The starting design is a 64-residue helical minibinder against a 2'-5' RNA ligase family protein from Actinomycetes.

Target sequence: MRGDYGVARLTGAVMPTHGQTGLVIPVPAADALLASVGDRYPGTVREGLPAHVSLLYPFVVAAELDERVTTALNELFVEQLPIAVDFVECYRRGGFVALRPDPSDWLDELISKTRRRWPDVVPYEGVYGDVEPHLTVALRCSAETAVRIEQEVSAELPIWAELCEAWLLVFEGRWTLRGRFEFGDSAAS

Starting binder: MSEKYKKLYEMLKKMGGDARTAIYVANQLYDAMPKEEKKELKKLLKNKDYKKASKLLIDFLERQ

Co-folded model of the target and the binder:
């Protein structure tokens, strides 16, 4: 168990296993950018996932997703306001290319709130000591390709985004949407 | 009114209908707002009614 859940590296994230879940914020404003990068640099953009910022990955395994977890997610997000960010900087680390949001403080706070609600869940990204919010553009590319992607993407920034919901994703051969949680929505009743 | 609240007030007076401004100030003030105004603010932001959201935020600040 523990060996398979070891530290995920920023540039070589562990491939998902059946029943893993993730909690993310979709960023539709960046979908076209990622599609363009994927067309120019095949194999660098994760397939089957829209542009997103991760809140907590991995999250609660699919076999343990029950009404208590869903209720807790609703309770968390009913108090969350929309967040407005500009993705202003593209940066790279080896074969990893990502966008940095500005301001980042409300995303930092939401990530912190999420972690405090599930303190026993150990996120892959937090283990690297880099917990800053980000939007992944490309993974596992050569250093030369990452430089080219960073340069081309930087020319298309900033991208403004209003972040309005969180998605619960489940991996079962591919990522699928299990639940949507609109910010500020008191959906119970 | 504190220096922070004065700055937020001036931002809203200048650019209150702007989505970025309304959302930014809303996040700064949310925890301090009364429960009923929190409910109204959430509704206005969900409906993207940034002018009304800004008016609500201005009214709150004027009571501080």
């Amino acid at each position: 168990m523990r060996g398979d859940y070891g530290v995920a590296r920023l540039t070589g994230a562990v491939m998902p296993t059946h029943g893993q879940t993730g909690l993310v914020i979709p960023v539709p404003a960046a979908d076209a950018l990622l599609a363009s990068v994927g067309d120019r640099y095949p194999g660098t953009v994760r397939e089957g996932l829209p542009a997103h910022v991760s809140l907590l990955y991995p999250f609660v395994v699919a076999a343990e997703l029950d009404e208590r977890v869903t209720t807790a997610l609703n309770e968390l997000f009913v108090e969350q306001l929309p967040i407005a960010v500009d993705f202003v900087e593209c940066y790279r680390r080896g074969g990893f290319v990502a966008l940095r949001p500005d301001p980042s403080d409300w995303l930092d706070e939401l990530i912190s709130k999420t972690r405090r609600r599930w303190p026993d869940v150990v996120p892959y990204e937090g283990v690297y000591g880099d917990v800053e919010p980000h939007l992944t553009v490309a993974l596992r590319c050569s250093a030369e390709t990452a430089v080219r992607i960073e340069q081309e993407v930087s020319a298309e920034l900033p991208i403004w985004a209003e972040l309005c919901e969180a998605w619960l994703l489940v991996f079962e051969g591919r990522w699928t949407l299990r639940g949507r949680f609109e910010f500020g929505d008191s959906a119970a009743s | 009114m504190s220096e922070k609240y004065k700055k937020l007030y001036e931002m809203l007076k200048k650019m209150g209908g702007d989505a970025r401004t309304a959302i930014y100030v809303a996040n700064q003030l949310y925890d301090a707002m009364p429960k009923e105004e929190k409910k109204e603010l959430k509704k206005l932001l969900k409906n993207k009614d940034y002018k009304k959201a800004s008016k609500l935020l201005i009214d709150f600040l004027e009571r501080q």

Every structure and binding effect here is a model prediction, and experiments might show something different.

Binder helix 2 lays A19 and R20 against target W160, with R20 also forming a salt bridge to target D86. Binder I23 rests on target I83, A84 and E162, while binder N27 meets target L81, P82 and W106. From helix 3, L45 covers target L81 and P82, and K42 and K46 pair with acidic target side chains. Binder K48 and Y50 both reach target E162. Each step is made on the best design so far, called the parent, and compared with it.

Step 1 is R20N/K46M, and predicted affinity is far lower. The parent's R20 pairs with target D86, and its K46 with target E182 and D185. Both replacements are neutral, and the variant has no reliable placement. Lost charge pairing is a likely cause, though the two swaps cannot be separated.

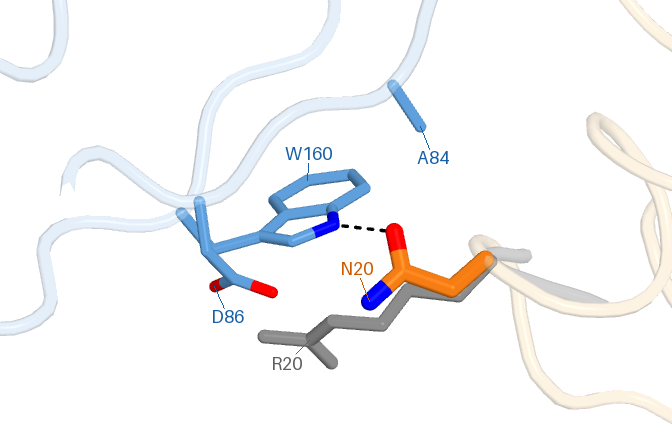
Binder R20N near target A84, D86 and W160, with the old side chain gray, the new one orange and target residues blue. Dashes in these pictures mark polar contacts in a single prediction; the text follows the consensus of the predictions, so the two can differ.

Step 2, E3K, is predicted to be very harmful. This helix 1 position has no lasting contact with the target as either glutamate or lysine, yet the binder shifts its pose. Local contacts do not explain the loss.

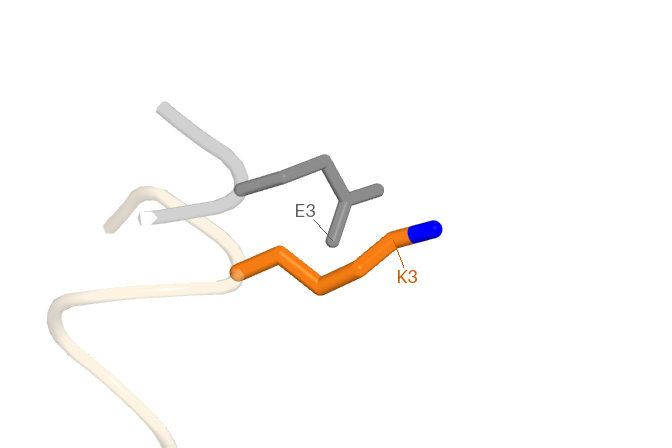
Binder E3K, with no target residue near enough to draw.

Step 3 tries R20K/A26Q, which is expected to hurt badly. Lysine keeps the positive charge but lacks the flat guanidinium group that may suit target D86 and W160. Glutamine adds polar bulk where binder A26 only grazes target L81. Either could be why the bound arrangement becomes uncertain.

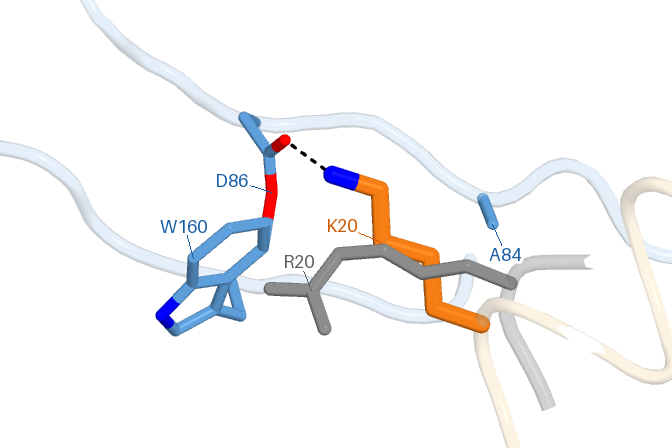
Binder R20K beside target A84, D86 and W160.

With N27E/K46Q in step 4, predicted affinity is much lower. Binder N27 hydrogen-bonds to the backbone of target P82 and lies against target L81 and W106. Charged glutamate cannot donate that bond, and glutamine at binder position 46 cannot keep the salt bridges. Both are plausible costs, but there is no dependable pose to check.

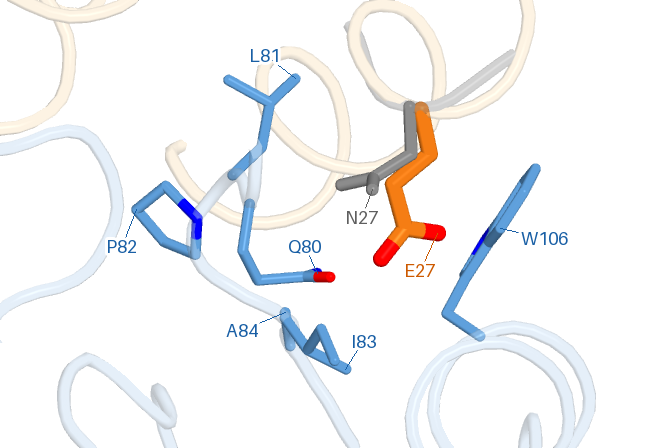
Binder N27E overlaid on the parent's pose, near target L81, P82 and W106.

Step 5, A19L/K42H, is predicted to be harmful. Binder L19 touches target W160, as alanine does. H42 lies against target E79, L81 and G184, giving up lysine's salt bridge to E79 and its hydrogen bond to the target V78 backbone. Packing also shifts elsewhere: binder I23 trades target I83 for P82, and binder L45 leaves target L81 as binder L41 reaches it. Neither swap can be blamed alone.

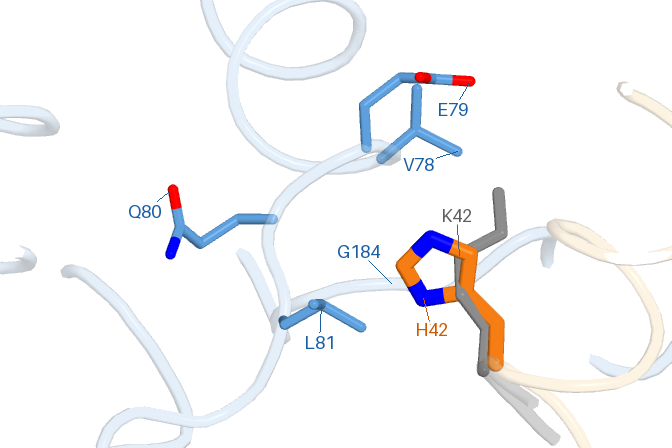
Binder K42H among target V78, E79, Q80, L81 and G184.

Step 6 makes the single swap R20I, and predicted affinity is far lower. Isoleucine is hydrophobic but cannot pair with target D86, and the model finds no convincing complex. This isolates binder R20 as important, probably for combining charge with a long reach across target W160.

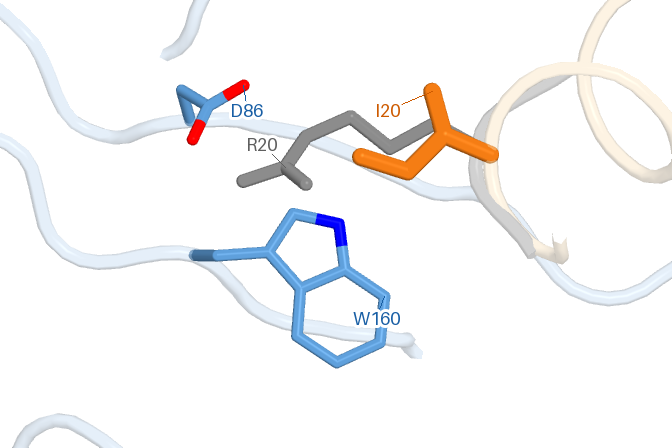
Binder R20I overlaid on the parent's pose, with target D86 and W160.

A26F, in step 7, is expected to hurt greatly. The parent's alanine just brushes target L81, and with phenylalanine the binder has no well-defined seat. The space there may be too tight for a ring.

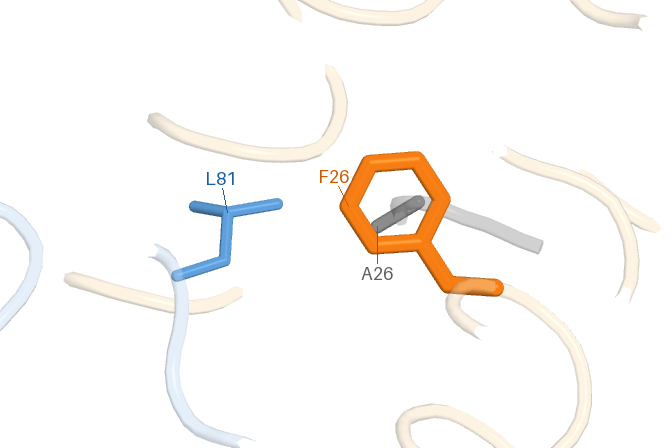
Binder A26F next to target L81.

Step 8 brings K46H/E62K, and predicted affinity is higher. In place of lysine's salt bridges, H46 fits against target E182, G184 and D185 and hydrogen-bonds to the target F183 backbone. Binder I23 gains target P82 and binder Y24 gains target W106, while binder Y30 loses its hydrogen bond to target E79. Position 62, on helix 4, has no steady target contact before or after. A close-fitting ring may suit this patch better than a flexible charge, but E62K could contribute indirectly. Both swaps carry forward.

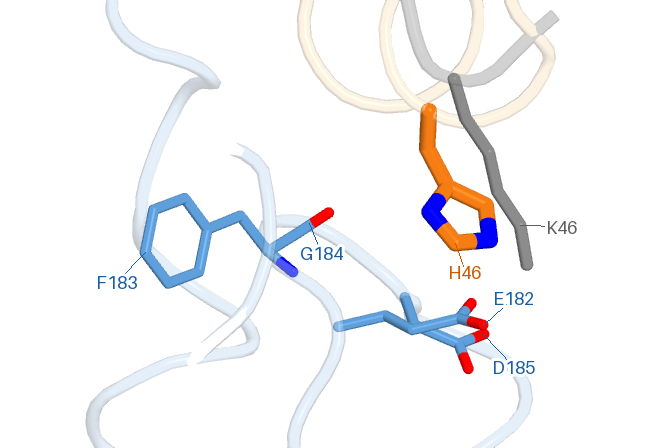
Binder K46H with target E182, F183, G184 and D185.

Step 9, N27H/A32S, is predicted to be helpful. H27 keeps the hydrogen bond to the target P82 backbone and the contact with target W106. It also reaches target L81, which N27 no longer does in this parent. Histidine seems to offer a donor together with a broader packing surface. Binder position 32 makes no lasting target contact either way, though its share is untested. This variant becomes the parent.

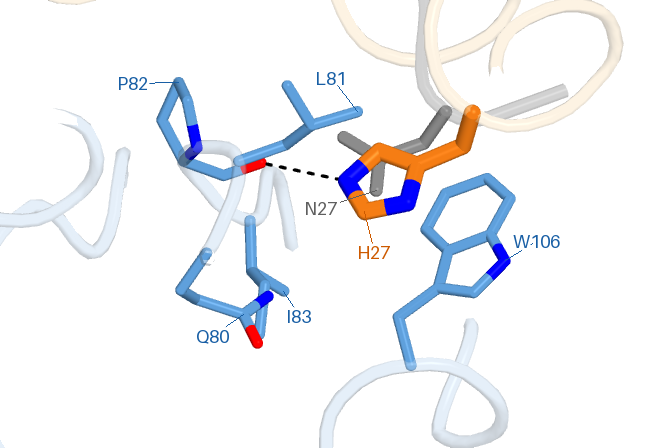
Binder N27H near target L81, P82 and W106.

Step 10 tests Y24F, which is predicted to be harmless, with affinity about unchanged. Either ring leans on target W106, suggesting that the hydroxyl adds little. The parent keeps Y24.

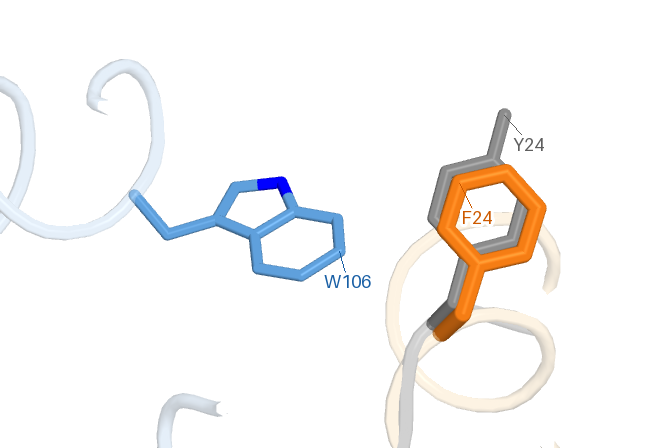
Binder Y24F beside target W106.

For R20L/K48E in step 11, predicted affinity is much lower. Leucine removes the charge that pairs with target D86. In the binder's loop, K48E turns the salt-bridge partner of target E162 into a like charge. No trustworthy pose emerges, and while repulsion may contribute, losing R20 could be enough.

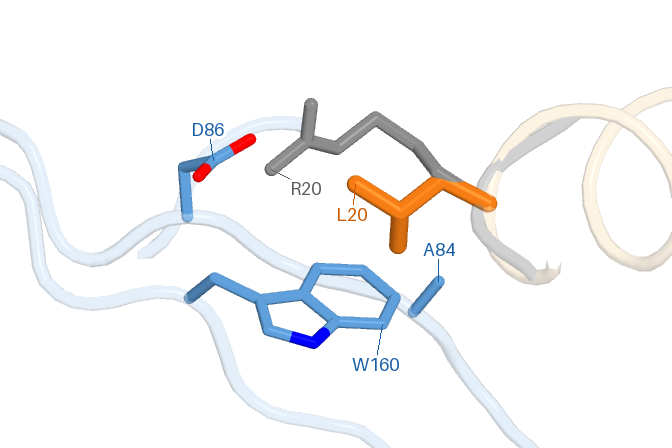
Binder R20L overlaid on the parent's pose, near target A84, D86 and W160.

Step 12, R20H/L45Y, is expected to hurt severely. Histidine is shorter than arginine and mostly neutral, so it is probably a poor partner for target D86. Tyrosine may also crowd the spot where binder L45 meets target P82. The variant's placement is too uncertain to tell these effects apart.

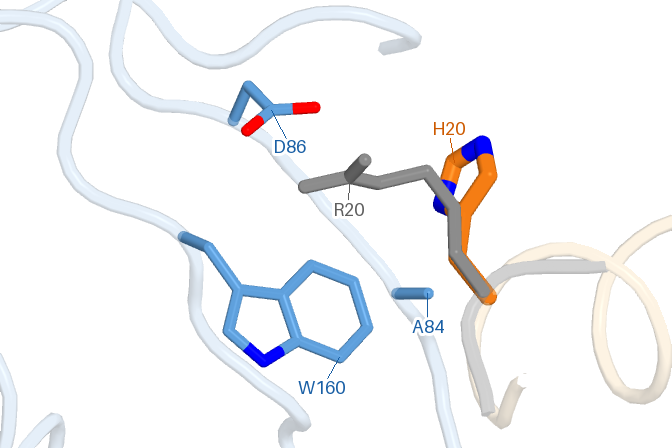
Binder R20H set onto the parent's pose, with target A84, D86 and W160.

Step 13 combines R20E/H27Q and is predicted to be very harmful. Glutamate would face target D86 with the same charge, and glutamine removes the ring lying against target L81 and W106. The binder cannot be placed reliably, so both explanations remain inferences.

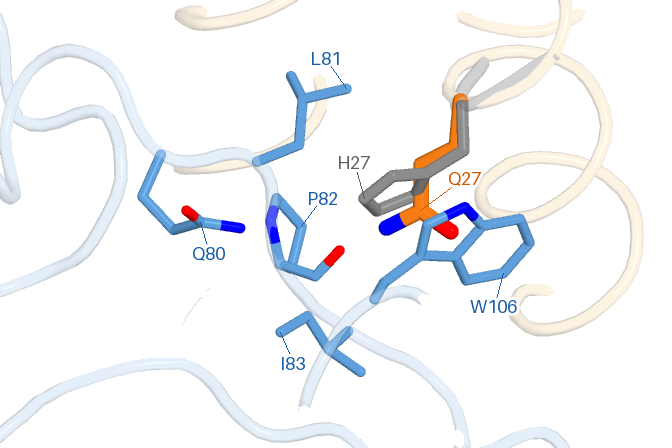
Binder H27Q overlaid on the parent's pose, near target L81, P82 and W106.

Step 14 is K42L, and predicted affinity is higher. The parent's lysine touches target E79 and forms a salt bridge with it. Leucine instead nestles against target E79, Q80, L81 and G184, and neighbouring binder L41 gains contact with target L81. Nonpolar packing across these loops appears to be worth more than the charge pair. The swap is kept.

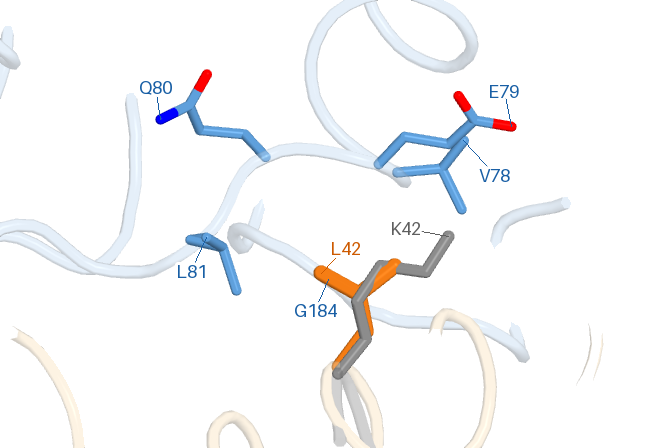
Binder K42L among target V78, E79, Q80, L81 and G184.

Step 15 is L41Y, and predicted affinity is far lower. Binder L41 sits against target L81 in the parent, whereas the tyrosine variant has no clear bound position. The larger, more polar side chain may crowd the interface or disturb the binder's own helix packing.

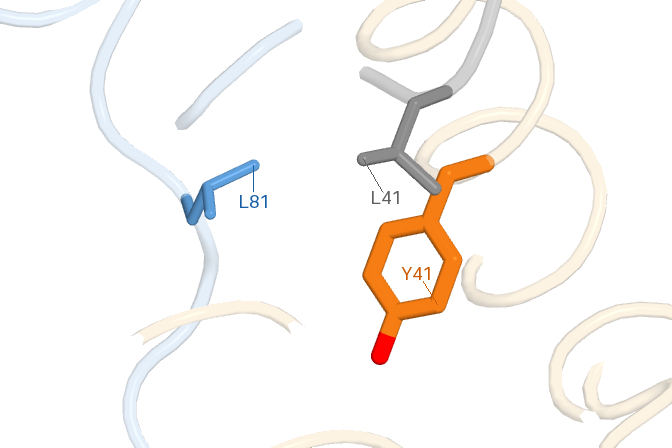
Binder L41Y next to target L81.

The best design overall comes from step 14 and carries N27H/A32S/K42L/K46H/E62K. Its predicted affinity is far higher than the starting design's, and its interface is modelled with confidence.

Final binder: MSEKYKKLYEMLKKMGGDARTAIYVAHQLYDSMPKEEKKELLKLLHNKDYKKASKLLIDFLKRQ

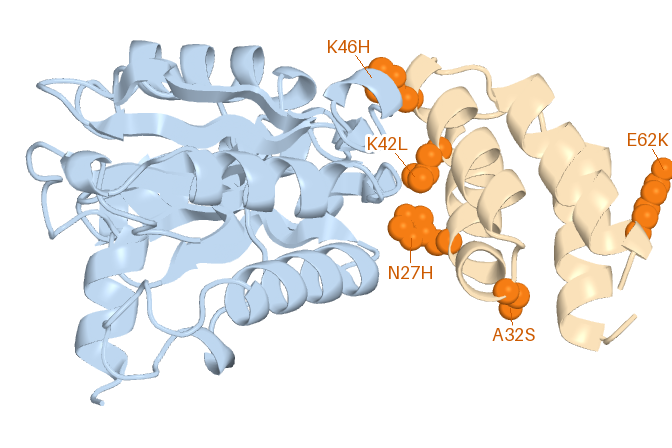
The whole final complex, with the target pale blue, the binder pale orange and side chains that differ from the start as orange spheres.

Against this target, the predictions favor a binder that surrounds target L81 and P82 with closely fitting side chains and holds an arginine at position 20 against target D86 and W160. They favor leucine at binder position 42, against the target loops. Histidine appears to suit binder position 27, where it packs and bonds to the target P82 backbone, and position 46, where it ends up hydrogen-bonded to target E182, although each arrives with a second swap. At binder position 24, either tyrosine or phenylalanine serves against target W106. Binder I23, Y30 and Y50 also carry the interface, but alternatives are untested.

The predictions argue against replacing binder R20, placing large aromatics at binder positions 26 or 41, and reversing the charge of binder E3, even though it has no steady target contact. Binder L45 and K48 are safest kept, on weaker evidence from paired swaps. Salt bridges are best judged one by one: every variant lacking R20 is predicted to bind far worse, while the lysines at binder positions 42 and 46 can give way to side chains that fit the surface closely.